Biochemist: The target is the Fe-S_biosyn domain-containing protein from Steinernema glaseri: MSIEDSSRISRNLLSLRLPVDTVDLYIRKEESLLAVEQFLESTGPLYSMNISCRNCVVKQSTVDSLIEKFLPVDGSRFTVGGNIHLAKEQLERLILKCELSDKKMEIEVSPEGSTDSSKVTDFFDFDKYYPRKAVQVRKVTATREGAKSEVLVEFLTDAYIRWEWK

The starting minibinder is: NDYYEFVIPFYDDDDDDDIDEVLVFKSRRGIKSEEFKSYIKKILKIAKEAYEEDGIDFEVEVNGNTIIIR

Structure prediction before any mutation:
């Protein structure tokens, strides 16, 4: 199967607008990106997502839409990777949505501007929300005031941050 | 929960090792039997057109609420 033929099949399948609430998309070609972004804009609420776009750039308005559509439930996952980066204010909105949901879930994202030398505290004001926490170089473990759950935040390789609400 | 899943791997030709796209769709919400059949019919039409126009043969497998394309 040629690359062009597979891309055409993918675009045709995306155009069906299947009624989904969970997506797992790995996209490497810019010619498919428009169809993917149009599909994502057409969905209702999403309980989980795993979206990676290598060698192409997802619009920030699409990232905003994904954060808005994300509806946390127990077991939810918000994972965006590749060339998808969250601005500081986007990350704060996502974290607060997850925190307020009081659900056991996780996110994995790359903050805009993160590097190998970044600290977890560079991207979120933990002192504002977590009075009890243990801060290490690339990891924060915290408990919420009055909450039964623990929050684990850690850098993975290449400036990719995981938040886990246990 | 009813859901459907597409897995659409690009496989390499001789010049390229990259898998181009992987698409997996799921719905935890139930889908009515008539609606599910309608989506299967549309997917099969896409497969027929790919075969007739380009000679591309791919398999569509339906297993319960799951649709696999490979």
């Amino acid at each position: 199967m040629s690359i062009e033929d597979s891309s055409r099949i993918s675009r045709n399948l995306l155009s069906l607008r299947l009624p989904v609430d969970t997506v797992d998309l790995y996209i490497r070609k810019e010619e498919s990106l428009l169809a993917v972004e149009q599909f994502l804009e057409s969905t209702g609420p999403l309980y989980s997502m795993n979206i990676s776009c290598r060698n192409c750039v997802v619009k920030q308005s699409t990232v905003d839409s994904l954060i808005e559509k994300f509806l946390p439930v127990d077991g939810s996952r918000f994972t965006v990777g590749g060339n998808i980066h969250l601005a500081k204010e986007q990350l704060e909105r996502l974290i607060l949505k997850c925190e307020l949901s009081d659900k056991k879930m996780e996110i994995e994202v790359s903050p805009e501007g993160s590097t190998d030398s970044s600290k977890v505290t560079d991207f979120f004001d933990f002192d504002k929300y977590y009075p009890r926490k243990a801060v290490q170089v690339r990891k924060v473990t915290a408990t919420r005031e009055g909450a039964k759950s623990e929050v684990l935040v850690e850098f993975l390789t290449d400036a990719y941050i995981r938040w886990e609400w246990k | 929960n009813d859901y459907y899943e597409f897995v659409i791997p690009f496989y390499d030709d001789d010049d390229d090792d990259d898998i181009d796209e992987v698409l997996v769709f799921k719905s935890r919400r139930g889908i009515k039997s008539e609606e599910f059949k309608s989506y299967i019919k549309k997917i099969l039409k896409i497969a027929k057109e790919a075969y007739e126009e380009d000679g591309i043969d791919f398999e569509v497998e339906v297993n319960g609420n799951t649709i696999i394309i490979r």

Structural biologist: Every structure and binding effect here is a computed prediction, not an experimental finding.

Biochemist: Does F10Q/F25Y/S27N make this binder stickier to the target?

Structural biologist: No, it is predicted to be about equally sticky, so the starting design remains the current lead. In that design, binder F10 rests on target S6, F25 sits among target L14, L18, V20, L25 and F39, and S27 hydrogen-bonds to the backbone of target P19. The candidate's placement is too uncertain to say what replaces those contacts.

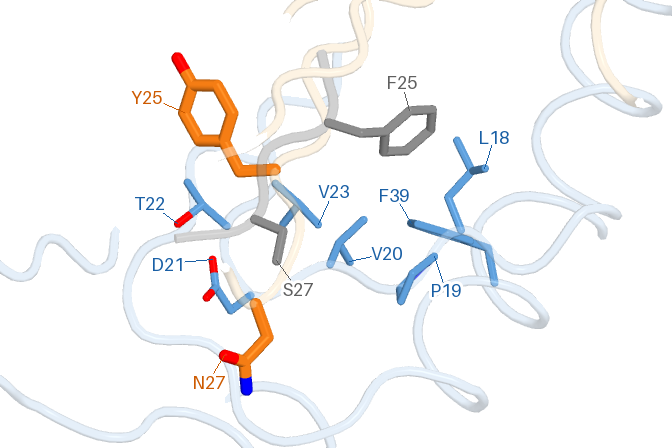
F25Y and S27N near target P19, V20 and F39, with old side chains in gray, new ones in orange and target residues in blue. Each close-up shows one of several predicted models, with close polar atoms joined by dashes; only those that persist from model to model count as bonds in the text.

Biochemist: What's the likely effect of F10Q/D20P/F25L?

Structural biologist: Likely no real change. Binder Q10 only grazes target Y26. Proline has no amide hydrogen, and binder P20 loses the backbone pairing that D20 makes with target R28. The leucine at 25 keeps a smaller hydrophobic footprint, on target V23 and F39. The contacts don't explain why these losses cost so little.

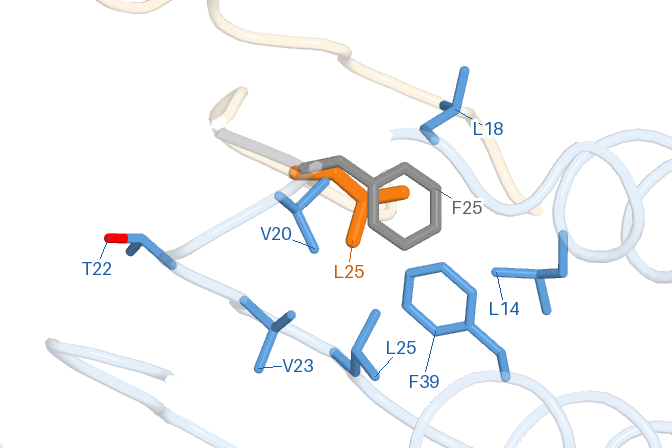
F25L with target L14, V23, L25 and F39.

Biochemist: So if I introduce V22A/K26L/F58Q, does binding go down?

Structural biologist: No, it is predicted to hold steady. Binder position 22 still pairs with target Y26, and position 26 with target D21 and T22. These are backbone hydrogen bonds between strands, which can survive a change of side chain. Binder Q58 lies against target I9, as the phenylalanine does.

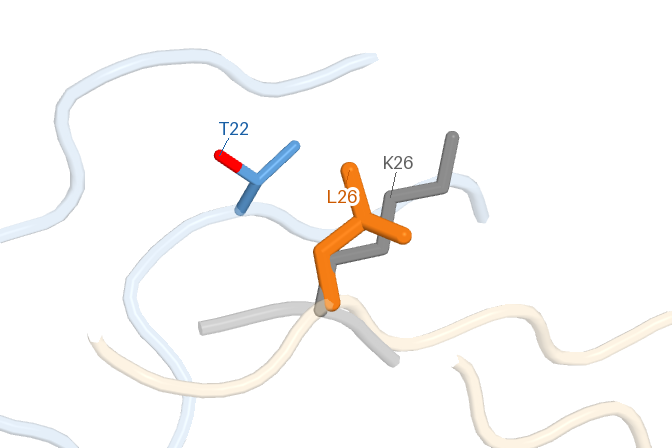
K26L beside target T22.

Biochemist: Is the binder stickier with L23G/A50D?

Structural biologist: No, about equally sticky in the model. Glycine gives up the leucine's packing on target S10, L14 and L25, but binder F10 now reaches target L14 and L25, which may compensate. Binder D50 only brushes target I9 and N12.

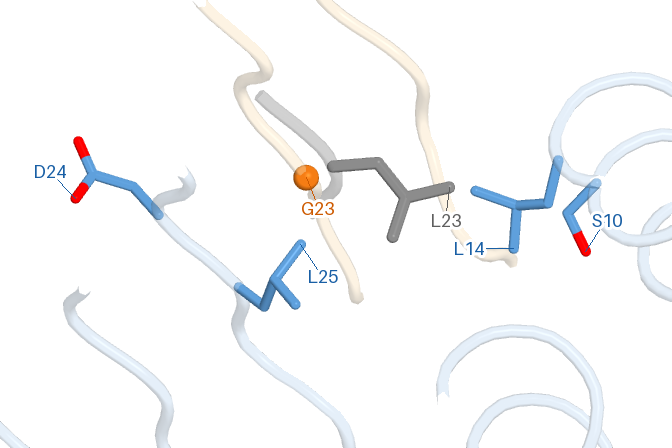
L23G with target S10, L14, D24 and L25.

Biochemist: What should I expect from V22F/I31Y?

Structural biologist: Likely no real change. Binder F22 adds side-chain packing on target Y26 to the backbone pairing. Y31 packs on target P19 and hydrogen-bonds to its backbone, where isoleucine hardly touches. Losses elsewhere, including binder F25 against target L18, may offset these gains.

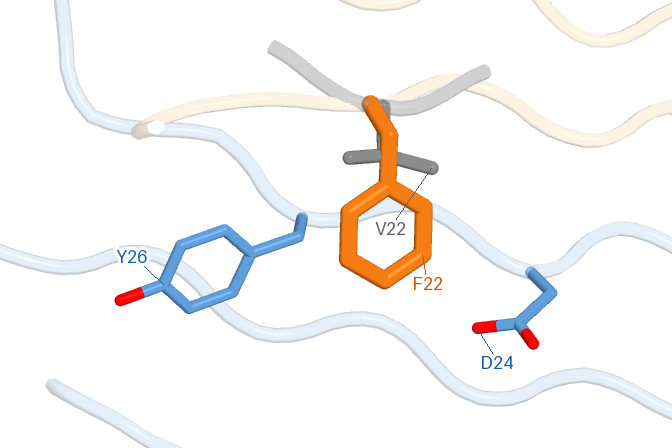
V22F beside target D24 and Y26.

Biochemist: If I introduce Y4F/V22W/S27N, does binding drop?

Structural biologist: No, it is predicted to go up, and this candidate becomes the current lead. Binder W22 lays its broad ring against target Y26, which valine doesn't pack on. N27 preserves the hydrogen bond to the backbone of target P19. F4 keeps packing on that proline but loses the tyrosine's hydrogen bond and its contacts with target L18 and V20. Binder E21 also gains hydrogen bonds to the backbone of target R28 and K29. The tryptophan may help, but F22 packs there too without a gain, and no substitution is isolated.

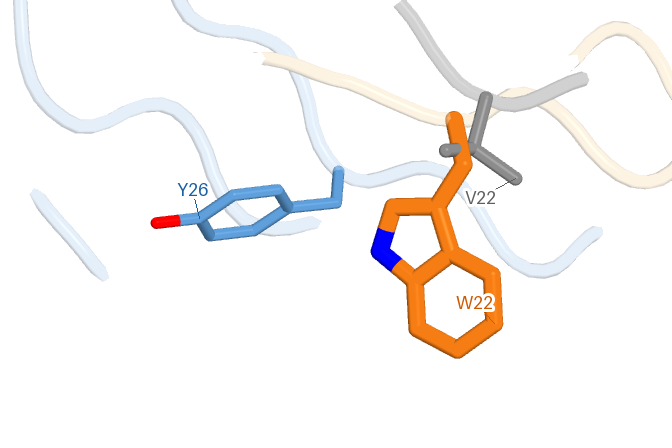
V22W beside target Y26.

Biochemist: Does D13P make it stickier?

Structural biologist: No, the prediction is about equally sticky. Binder D13 is a loop residue that just grazes target M1, and proline makes no lasting contact, so there seems little to lose.

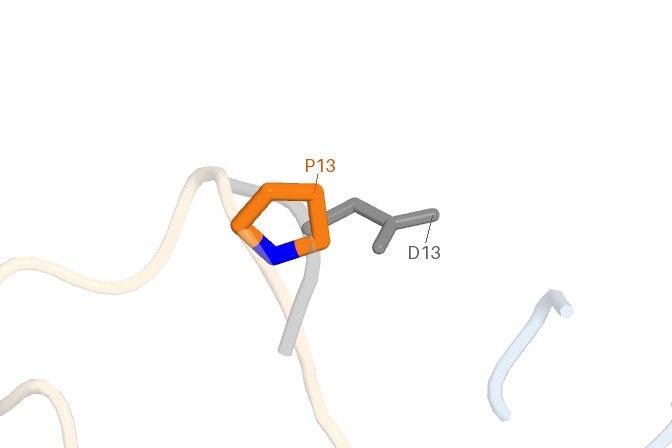
D13P, with the old binder laid onto the new pose and no target residue close enough to draw.

Biochemist: What's the likely effect of K26D?

Structural biologist: Likely a loss in binding. Binder K26 pairs with the backbone of target D21 and T22 and packs on T22, whereas the aspartate candidate has no reliable placement. Aspartate is a poor strand former and brings negative charge toward a target strand carrying D21 and D24. Either could explain why it fares worse than leucine here.

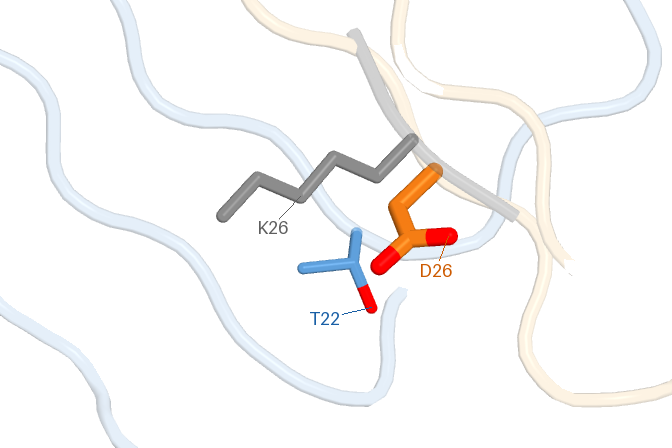
K26D beside target T22.

Biochemist: And with K26Q/I31L, does binding go down?

Structural biologist: No, it holds steady in the prediction. Binder Q26 keeps the backbone pairing and the packing on target T22, while L31 settles against target P19. With both glutamine and leucine tolerated at 26, a positive charge appears unnecessary there.

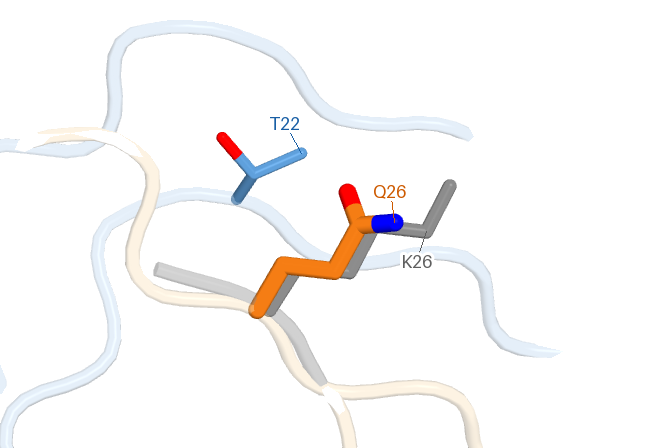
K26Q beside target T22.

Biochemist: Does F4L/R29E make the binder stickier?

Structural biologist: No, it is predicted to be less sticky. Binder L4 loses the ring's contact with target P19. E29 keeps the backbone hydrogen bond to target D21 and adds a hydrogen bond to target Y47, but puts a negative charge close to that aspartate. Lost packing, repulsion or both could be responsible.

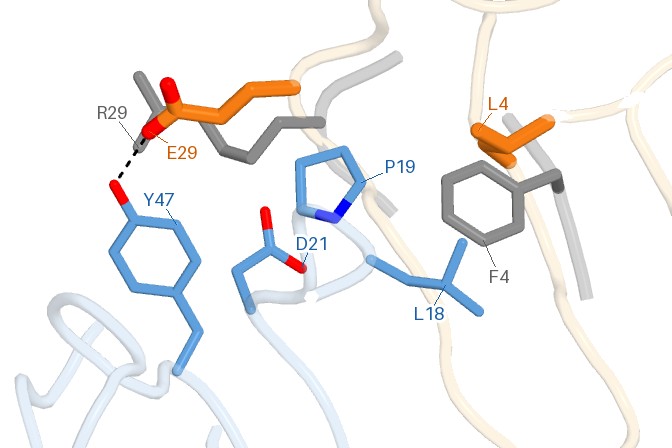
R29E and F4L with target L18, P19, D21 and Y47.

Biochemist: What is F10V likely to do?

Structural biologist: Likely nothing much. In the current lead, binder F10 only skims target M1 and S6, and valine still skims S6. The ring seems to contribute little in this pose.

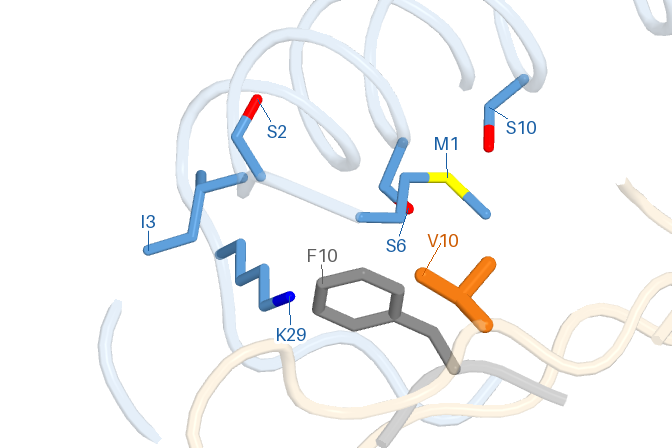
F10V near target M1, I3 and S6.

Biochemist: So if I introduce V24I/I43M, does binding go down?

Structural biologist: No, predicted binding goes up, making this the current lead. Binder I24 pairs with and packs on target D24, just as valine does. On the binder's helix, I43 packs only on target L13, while the longer, flexible methionine reaches L13, L16 and L18. Fuller coverage of those leucines is a plausible reason, though the two substitutions are not separated.

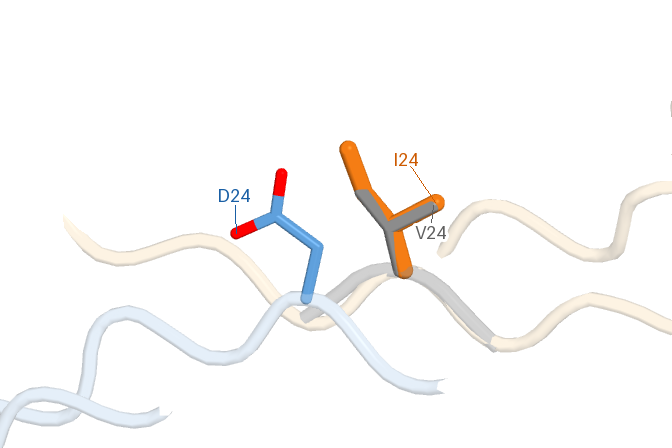
V24I beside target D24.

Biochemist: Does F25W make it stickier?

Structural biologist: No, far less sticky by prediction. Binder F25 fits among target L14, V20, V23, L25 and F39, and with tryptophan no dependable pose emerges. I infer that this hydrophobic pocket has too little room for a double ring.

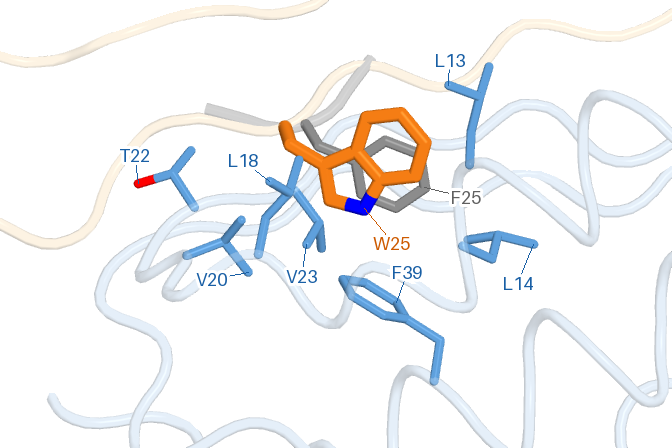
F25W with target L14, V20, V23 and F39.

Biochemist: What's the likely effect of F25L/A50N?

Structural biologist: Likely a loss in binding. The leucine retains only target V20 and F39 from the phenylalanine's pocket, and binder M43 loses target L18. Binder N50 grazes target R8, I9 and N12, where alanine has no stable contact. An underfilled pocket may matter, but F25L is tolerated in an earlier combination, so it cannot take the blame alone.

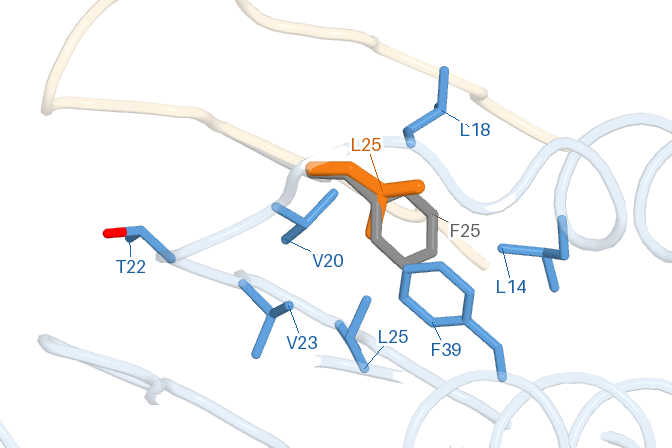
F25L with target L14, V20, V23, L25 and F39.

Biochemist: If I introduce L23H/R28H/R29F, does binding fall?

Structural biologist: Yes, it is predicted to drop. In the current lead, binder L23 packs on target L25 and V36, both arginines hydrogen-bond through the backbone to target D21, and binder R29 adds a salt bridge to it. The candidate adopts a different pose in which none of the new residues holds a contact. Removing positive charge near that aspartate may contribute, but the pose change obscures the cause.

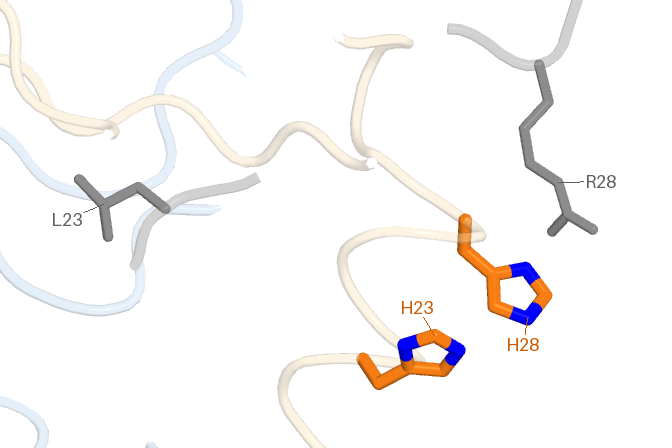
L23H and R28H, with the old binder laid onto the new pose and no target residue close enough to draw.

Biochemist: Is the binder stickier with P9Y?

Structural biologist: Yes, it is predicted to be much stickier, and it becomes the current lead. Tyrosine, like proline, scarcely touches target M1. But binder Y11 now makes backbone hydrogen bonds with target M1 and I3, and binder D20 packs on I3, although binder R29 loses some contacts. Proline disrupts strands, so replacing it probably lets the binder's first strand pair with the target's N-terminus.

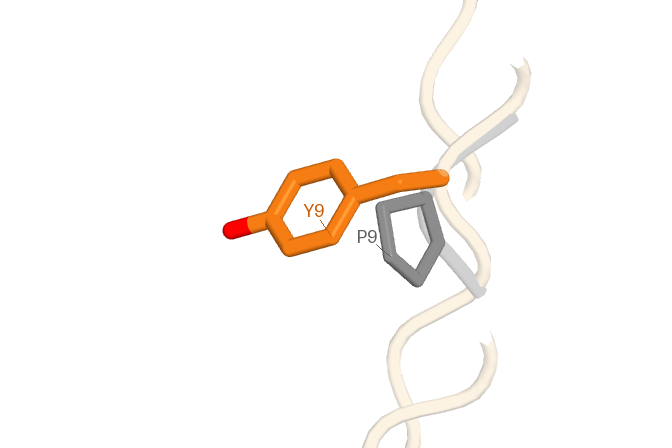
P9Y, with no target residue close enough to draw.

Biochemist: What should I expect from K42A?

Structural biologist: Likely no real change. Binder A42 still packs on target L16, suggesting that this contact needs neither the lysine's length nor its charge.

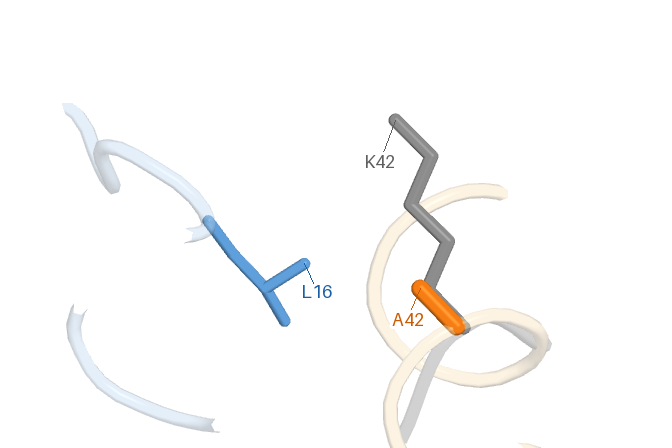
K42A beside target L16.

Biochemist: So with I19P/A50N, does binding go down?

Structural biologist: Yes, it drops in the model. Binder position 19 has no steady contact either way. N50 packs on target I9, which alanine only brushes, and hydrogen-bonds to target N12. However, binder D20 loses its packing on target I3, and binder E21 on target R28. Proline may distort the loop leading into their strand, though both candidates carrying A50N fare worse, so asparagine is also suspect.

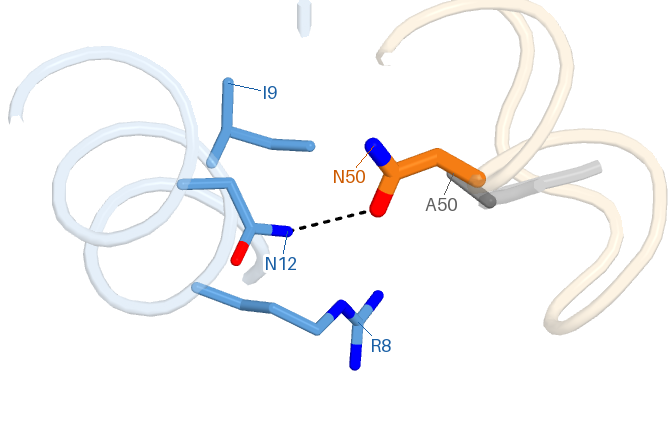
A50N with target R8, I9 and N12.

Biochemist: Does E21A/I46V make this binder stickier?

Structural biologist: No, it is predicted to be far less sticky. Binder E21 packs along target I27, R28 and K29 and hydrogen-bonds to S32 and the backbone of R28 and K29. Alanine keeps only the I27 contact. The shorter V46 retains target N12 and L13 but loses L16, and binder Y11 loses its pairing with target I3. The glutamate's network looks the larger loss, though neither substitution is tested alone.

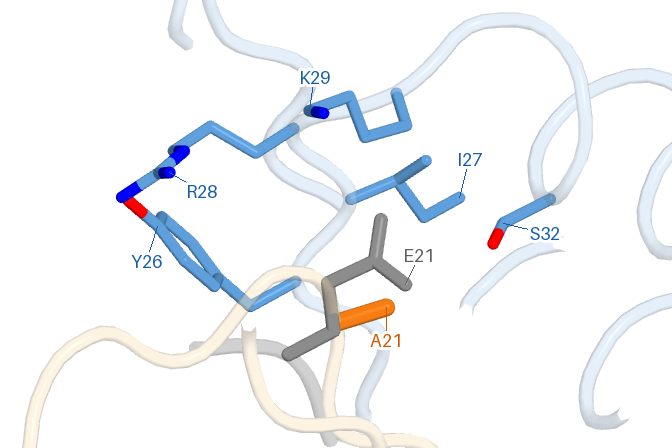
E21A with target I27, R28, K29 and S32.

Biochemist: Which design comes out best overall?

Structural biologist: The one carrying Y4F/P9Y/V22W/V24I/S27N/I43M, with a confidently modelled interface and far better predicted binding than the start: NDYFEFVIYFYDDDDDDDIDEWLIFKNRRGIKSEEFKSYIKKMLKIAKEAYEEDGIDFEVEVNGNTIIIR

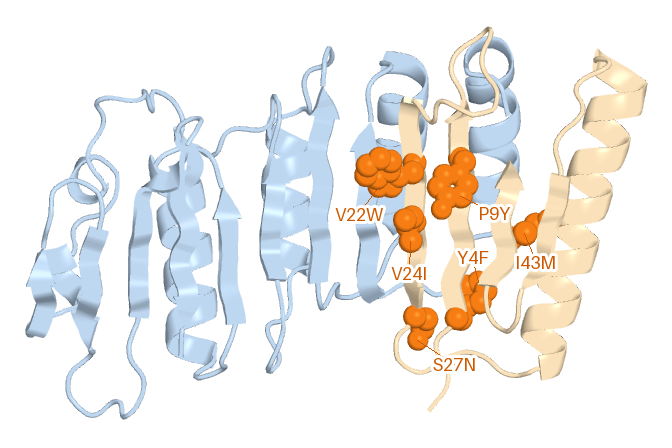
The whole final complex, with the target in pale blue, the binder in pale orange and side chains that differ from the start as orange spheres.

Biochemist: What does this target want from a binder?

Structural biologist: The predictions favor backbone pairing at two sites. Binder positions 22, 24 and 26 run along target D21 to Y26, and binder Y11 pairs with the target's N-terminus, apparently helped by a strand-friendly residue such as tyrosine at 9.

For side chains, they favor phenylalanine at binder 25 in the hydrophobic pocket, and methionine at 43 with isoleucine at 46 over the target's leucines. They also favor glutamate at binder 21 for hydrogen bonds around target R28 to S32, and aromatic rings at 4 and 22 against target L18 or P19 and Y26. The support for most of these comes from combined substitutions. Binder positions 10, 13 and 42 appear more forgiving.

The predictions argue against proline at binder 9, tryptophan at 25 and aspartate at 26. More tentatively, they disfavor trimming 21 and 46, placing an acid at 29 near target D21, and using proline at 19 or asparagine at 50.